Designing a minibinder for ribosome-binding factor A

The target is ribosome-binding factor A from Pseudomonadota.

Target sequence: MPREFSRTVRVAQTIKRAIAVLVSDWMRDRQFGMGSVTAVDVSPDMTQSRIYVSVYGSEDKSATLSELNYHSGRFRYLLSKEVRLRNIPALEFVLDESIEHGDGMSQMIGSLRSESQDG

Starting binder sequence: DSGWARVLSVNDIEIFFFRNGNTVTVRIGDREYEADADDKEAIRRLAERLLSLSPSALFFFLRFFLRQ

Folding the sequences together gives this model.
């Protein structure tokens, strides 16, 4: 159904907009550097989500993501107060590594081009 | 019939990825593109279009397409 496509995308968009503010405020208040939500995934049944966070000015980005995930239940609760969604997916925070993977881009494009030559 | 949805922003343009079975849909701003997942040339053209926006857009698309 076209409605299912629109609903899952709409949920992802709604979460991305609300969670971006919550994450930004949380990181600033705790002086973890600056964080930006760059992407959100939502599962087909809308029970799971991944929140991609780009981190600047942090001494340990892995520790920052560990703290975000430790508080994921709190973020889910805050989302429930900010958005009008019947069910909030579980949140998993993931480091956005898209900038650091510049060398891998040629390989990824190559895997798309190489069907007829090496599969 | 629904798959994972991914939403991201590049230069204030929202980009949406959605896969429903064999159909991959990409929305860039107000434009929407569809391709069969097994149509390698169509998928490559989508990837090249996203790369023209930014390397990050391509990165998120390839991870979405290859790892969903």
């Amino acid at each position: 159904m076209p409605r299912e496509f629109s609903r899952t995308v709409r949920v992802a968009q709604t979460i991305k907009r609300a969670i971006a503010v919550l994450v930004s405020d949380w990181m600033r208040d705790r002086q973890f550097g600056m964080g930006s939500v760059t992407a959100v995934d939502v599962s087909p049944d809308m029970t799971q989500s991944r929140i991609y966070v780009s981190v600047y000015g942090s001494e340990d980005k892995s520790a920052t993501l560990s703290e975000l995930n430790y508080h994921s239940g709190r973020f889910r609760y805050l989302l429930s107060k900010e958005v009008r969604l019947r069910n909030i997916p579980a949140l998993e925070f993931v480091l956005d590594e898209s900038i650091e993977h510049g060398d891998g881009m040629s390989q990824m494009i190559g895997s798309l081009r190489s069907e007829s030559q090496d599969g | 019939d629904s798959g994972w949805a991914r939403v991201l922003s590049v230069n204030d343009i929202e980009i949406f990825f959605f896969r429903n079975g064999n159909t991959v849909t990409v929305r860039i701003g107000d434009r929407e593109y569809e391709a069969d997942a097994d149509d390698k040339e169509a998928i490559r053209r989508l990837a090249e279009r996203l790369l023209s926006l930014s390397p990050s857009a391509l990165f998120f698309f390839l991870r979405f397409f290859l790892r969903q």

All structures and outcomes here come from computational prediction and have not been tested by experiment.

1. The first candidate carries F59Y in the binder's second helix, and predicted affinity is essentially unchanged. The phenylalanine lies against the target's E97, S98, H101, M105 and M108. Tyrosine keeps these neighbors except M108, suggesting that this partly polar surface accepts a ring with or without a hydroxyl. The starting design remains the baseline.

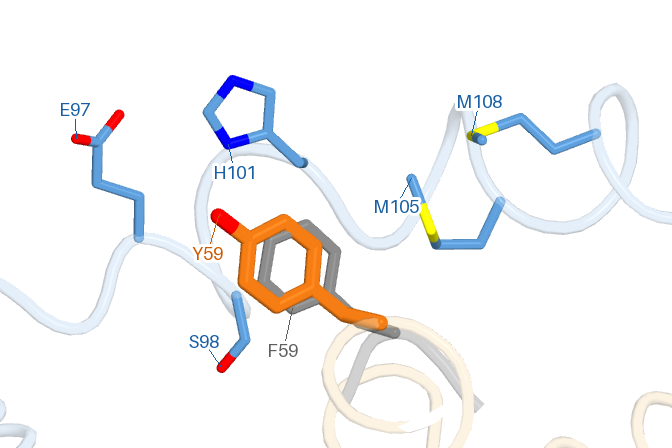
F59Y near the target's E97, S98, H101, M105 and M108, with the old side chain gray, the new one orange and target residues blue. Each close-up shows one of several predicted models, with close polar atoms joined by dashes; the text counts only contacts that most of the models share.

2. F18L in the second strand and E48R in the first helix are together computed to be favorable. Leucine keeps the phenylalanine's contact with the target's F5 but loses V9. Where the glutamate only grazed the target's R113, arginine hydrogen-bonds to the backbone of E115 and rests against S116. The binder also shifts on the target, and neither substitution can be credited alone. Both enter the baseline.

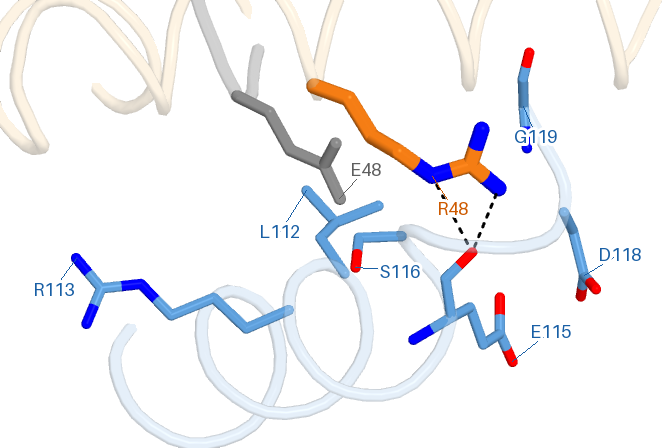
E48R with the target's R113, E115, S116 and neighboring residues.

3. With E32R in the fourth strand and L62F in the second helix, predicted binding is weaker. The glutamate skims the target's M1 and F5, whereas the arginine finds no lasting partner. Position 62 meets the target's M108 as either leucine or phenylalanine. These small differences do not identify a cause, and the pair is dropped.

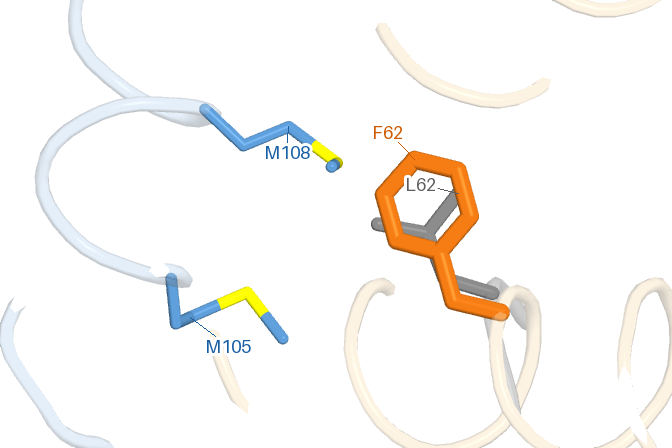
L62F beside the target's M105 and M108.

4. F60S, in the second helix, is predicted to be tolerated. The phenylalanine covers the target's A39, Y52 and D96, while serine makes no stable contact. New interactions elsewhere may compensate, including a hydrogen bond from the binder's R63 to the backbone of the target's E97. The baseline keeps F60.

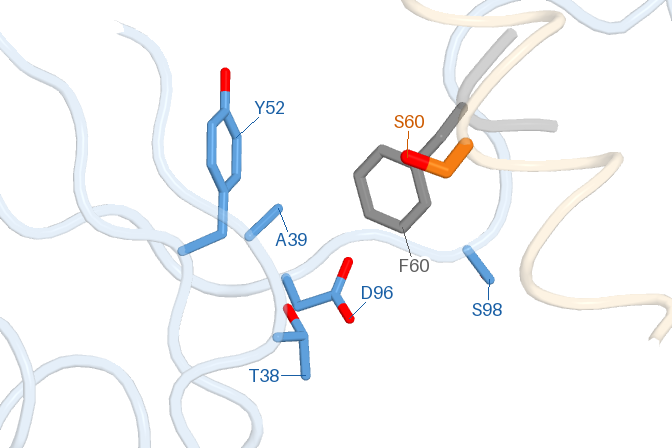
F60S facing the target's A39, Y52, D96 and S98.

5. L62F on its own is computed to be unfavorable, so it could account for the result of candidate 3 without E32R. Both side chains touch the target's M108, and the contacts offer no clear explanation. A rigid ring may simply fit this helical surface less well than leucine, which is retained.

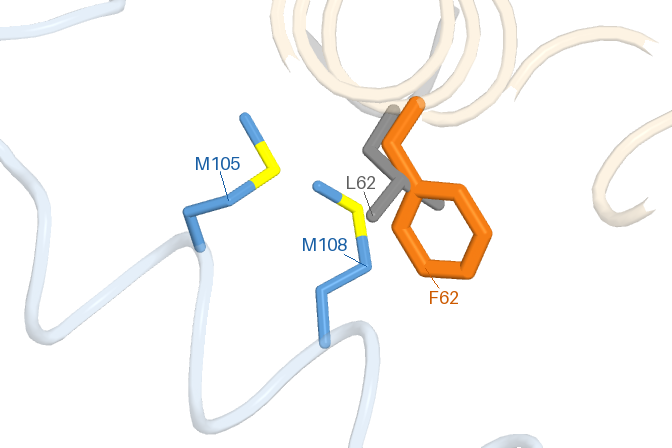
L62F and the target's M105 and M108.

6. Predicted affinity is higher with W4F, in the first strand. Tryptophan spreads over the target's D41, V42, S43, P44, Q48 and R50, while phenylalanine touches only D41, V42 and P44. Meanwhile, the backbone of the binder's G3 gains a hydrogen bond to the target's T8, and the binder's L18 reaches the target's V9. The smaller ring may let this end of the strand seat better, despite the loss of a salt bridge between the binder's D1 and the target's R50. F4 joins the baseline.

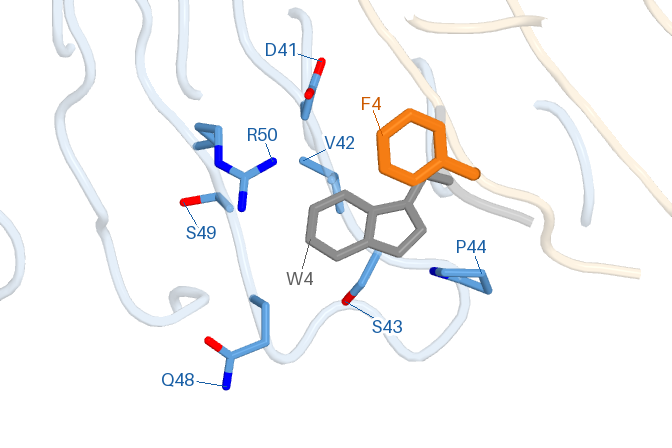
W4F against the target's D41 to P44, Q48 and R50.

7. S2D, in the binder's N-terminal loop, is predicted to be harmless. Serine only brushes the target's E4, T8 and P44. Aspartate hydrogen-bonds to the backbone of R7 and lies against R7 and T8. A bond at an exposed chain end may be worth little more than the bonds to water it replaces. The baseline is unchanged.

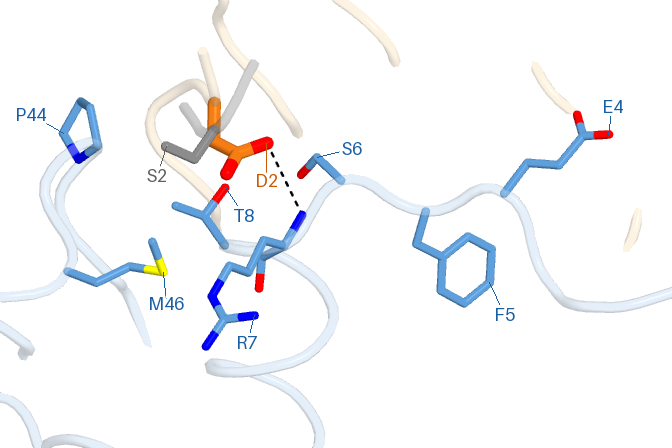
S2D near the target's E4, R7, T8 and P44.

8. A5N, in the first strand, is predicted to be severely damaging. Alanine tucks against the target's T8 and V9 while its backbone hydrogen-bonds to that of V42. With asparagine, no reliable binding arrangement emerges. The likely reason is that a larger, polar side chain cannot fit where the binder's strand pairs with the target's. A5 stays.

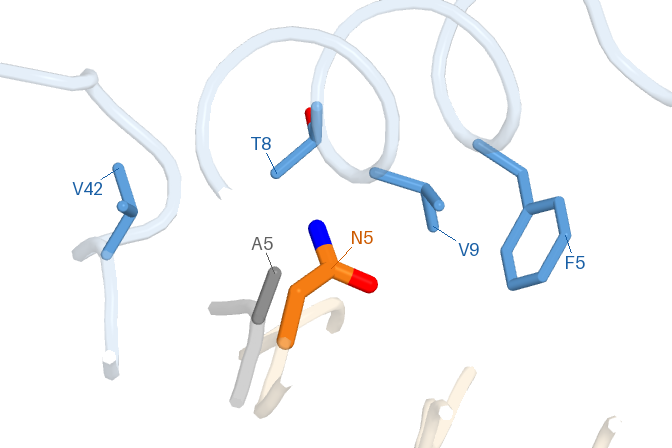
A5N among the target's F5, T8, V9 and V42.

9. G3R, just before the first strand, makes predicted binding far weaker. The glycine's backbone hydrogen-bonds to the target's T8, but the arginine variant cannot be placed on the target with confidence. This loop may need the close approach or unusual backbone angles that glycine allows. The candidate is discarded.

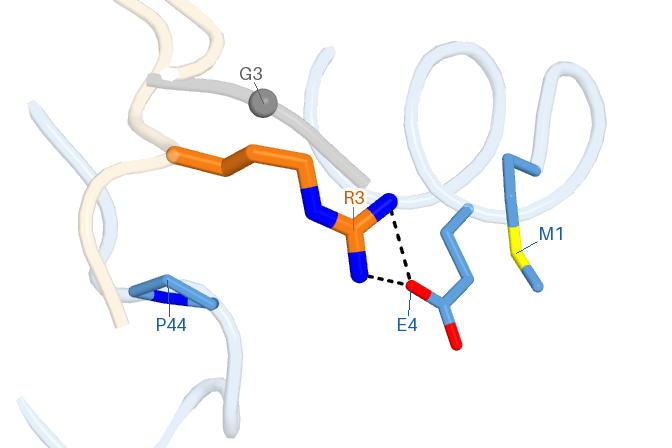
G3R with the target's M1, E4 and P44.

10. The second-strand substitution L18R is computed to be strongly unfavorable. Leucine rests on the target's F5 and V9, and with arginine the complex has no dependable geometry. Phenylalanine and leucine both cover this hydrophobic patch, so the cost of burying a charge is a plausible cause. The baseline retains L18.

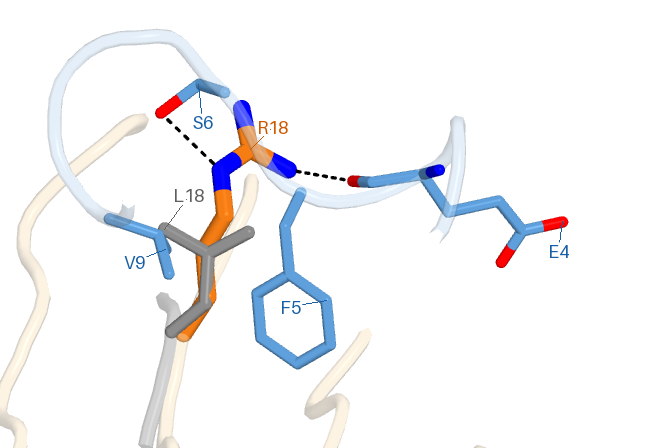
L18R beside the target's E4, F5, S6 and V9.

11. Combining G3A in the N-terminal loop with A47K in the first helix gives much lower predicted affinity. Residue 3 loses its hydrogen bond to the target's T8 and merely grazes P44. At position 47, a marginal contact with the target's I109 gives way to lysine packing against L112, and the binder's R48 and L58 both leave I109. The result fits a need for glycine at position 3, although the two effects cannot be separated. Neither substitution is kept.

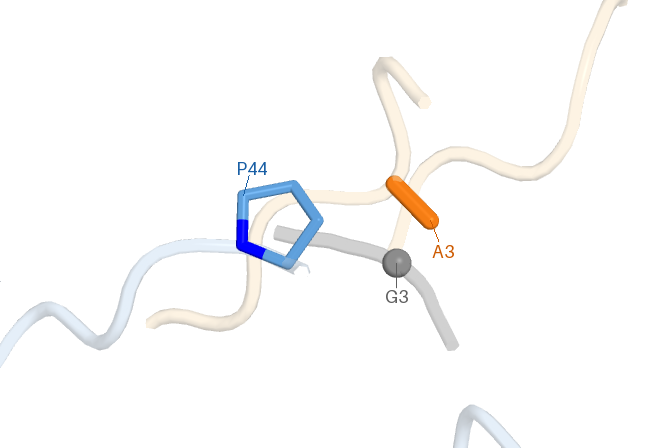
G3A next to the target's P44.

12. E14S in the second strand, paired with L62F, is predicted to be very harmful. The glutamate hydrogen-bonds to the target's Q13 and forms a salt bridge with R17; serine does neither and touches V9. Residue 62 keeps the target's M108 but trades M105 for L112. The binder shifts, its G3 losing the bond to the target's T8 and its F4 leaving D41 and V42. L62F was already unfavorable on an earlier baseline, so the share due to E14S is uncertain. The pair is set aside.

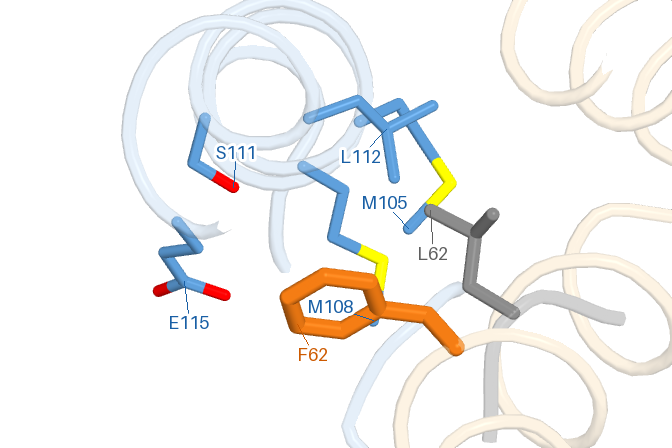
L62F with the target's M105, M108, L112 and nearby residues.

13. A47V, in the first helix, leaves predicted binding about the same. Alanine scarcely reaches the target's I109, and valine has no consistent contact, suggesting that this position is peripheral. Elsewhere, the second helix gains packing on the target's M108 while the binder's R48 loses I109. The baseline stands.

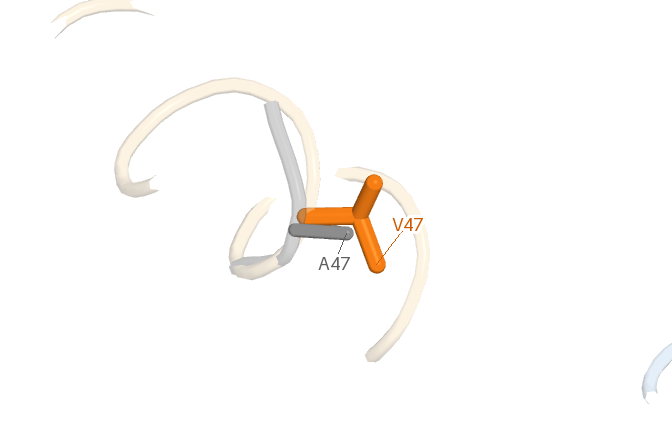
A47V, with the old binder overlaid on the new pose and no target residue close enough to draw.

14. Predicted affinity is far lower with F60V. The phenylalanine lies against the target's A39, Y52, D96 and S98, and the valine variant yields no trustworthy complex. Lost packing alone is an incomplete explanation, since serine was tolerated here. Valine's branching may disturb the binder's helix, or the present baseline may depend more on the ring than the earlier one did. F60 is retained.

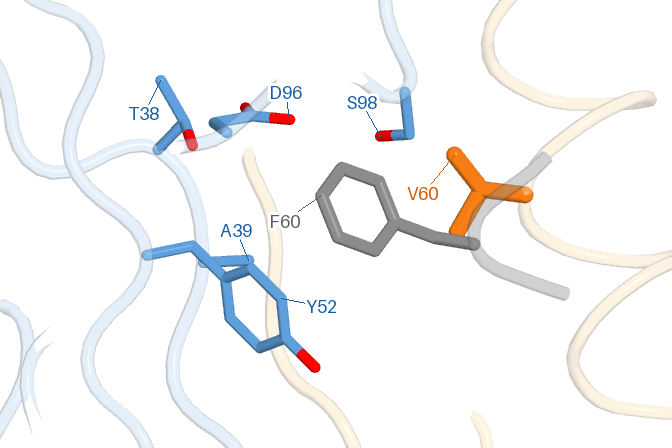
F60V opposite the target's A39, Y52, D96 and S98.

15. D1K, at the N-terminus, is computed to be neutral. Aspartate makes only glancing contact with the target's E4, and lysine finds no steady partner. Charge appears to matter little at this loosely held end, and the substitution is not adopted.

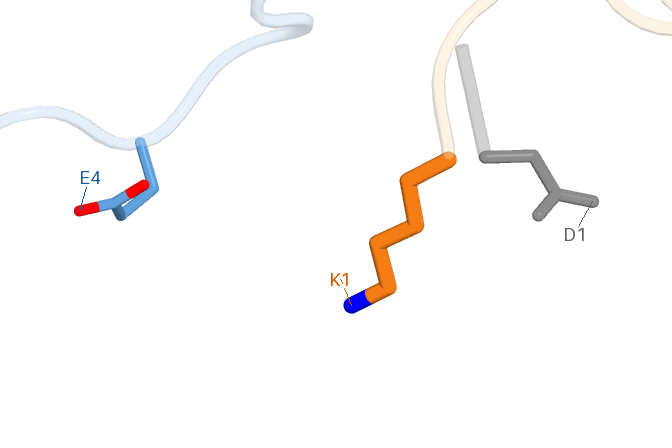
D1K near the target's E4.

16. F59Y, now made on the baseline carrying F4, L18 and R48, is predicted to be advantageous. Phenylalanine here touches the target's S98 and H101, whereas tyrosine touches S98 and M105. No hydrogen bond from the hydroxyl accounts for the gain. Because the same substitution was neutral in candidate 1, its value probably depends on how the intervening changes position the helix. Y59 is carried forward.

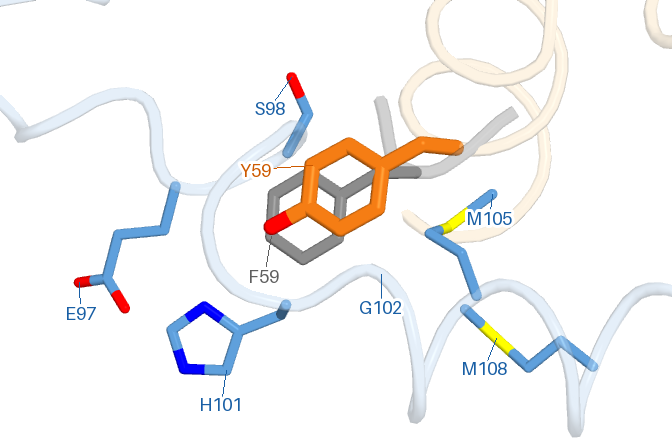
F59Y with the target's S98, H101, M105 and surrounding residues.

The best design overall combines W4F, F18L, E48R and F59Y. Its predicted binding is much stronger than that of the starting design, and its interface is modelled with confidence.

Final binder sequence: DSGFARVLSVNDIEIFFLRNGNTVTVRIGDREYEADADDKEAIRRLARRLLSLSPSALYFFLRFFLRQ

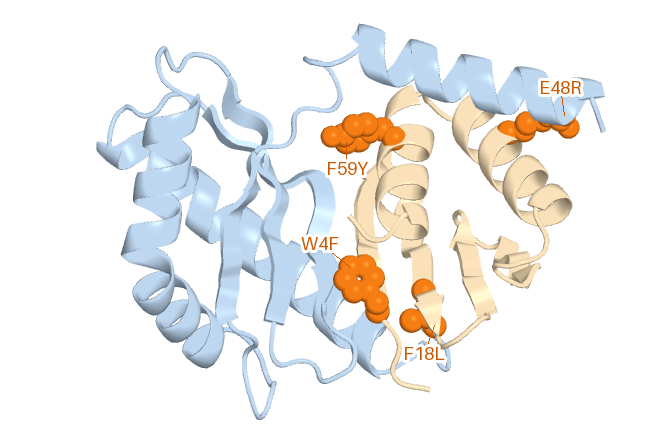
The final complex, with the target pale blue, the binder pale orange and side chains that differ from the start as orange spheres.

For this target, the predictions favor a binder strand that pairs with the target's own, through backbone hydrogen bonds from A5 to the target's V42 and from V7 to its V40. The start of that strand suits compact residues: glycine at 3, phenylalanine over tryptophan at 4, and alanine at 5. Position 18 suits a hydrophobic side chain against the target's V9. Polar contacts flank this core, with the binder's R6 meeting the target's D41 and Y52, S9 meeting K16, and E14 meeting R17, though none was tested alone.

In the binder's second helix, the predictions favor tyrosine at 59 against the target's S98 and M105, and leucine at 62 against M108 and L112, with L58 covering M105 and I109. Phenylalanine at 60, over the target's A39, Y52 and D96, is the safer choice, although serine was tolerated on an earlier baseline. R48 arrived with a gain but holds no steady contact in the final complex, and positions 1, 2 and 47 offered no benefit. The changes to avoid are adding a side chain at 3, a larger polar residue at 5, a charge at 18, valine at 60 and phenylalanine at 62.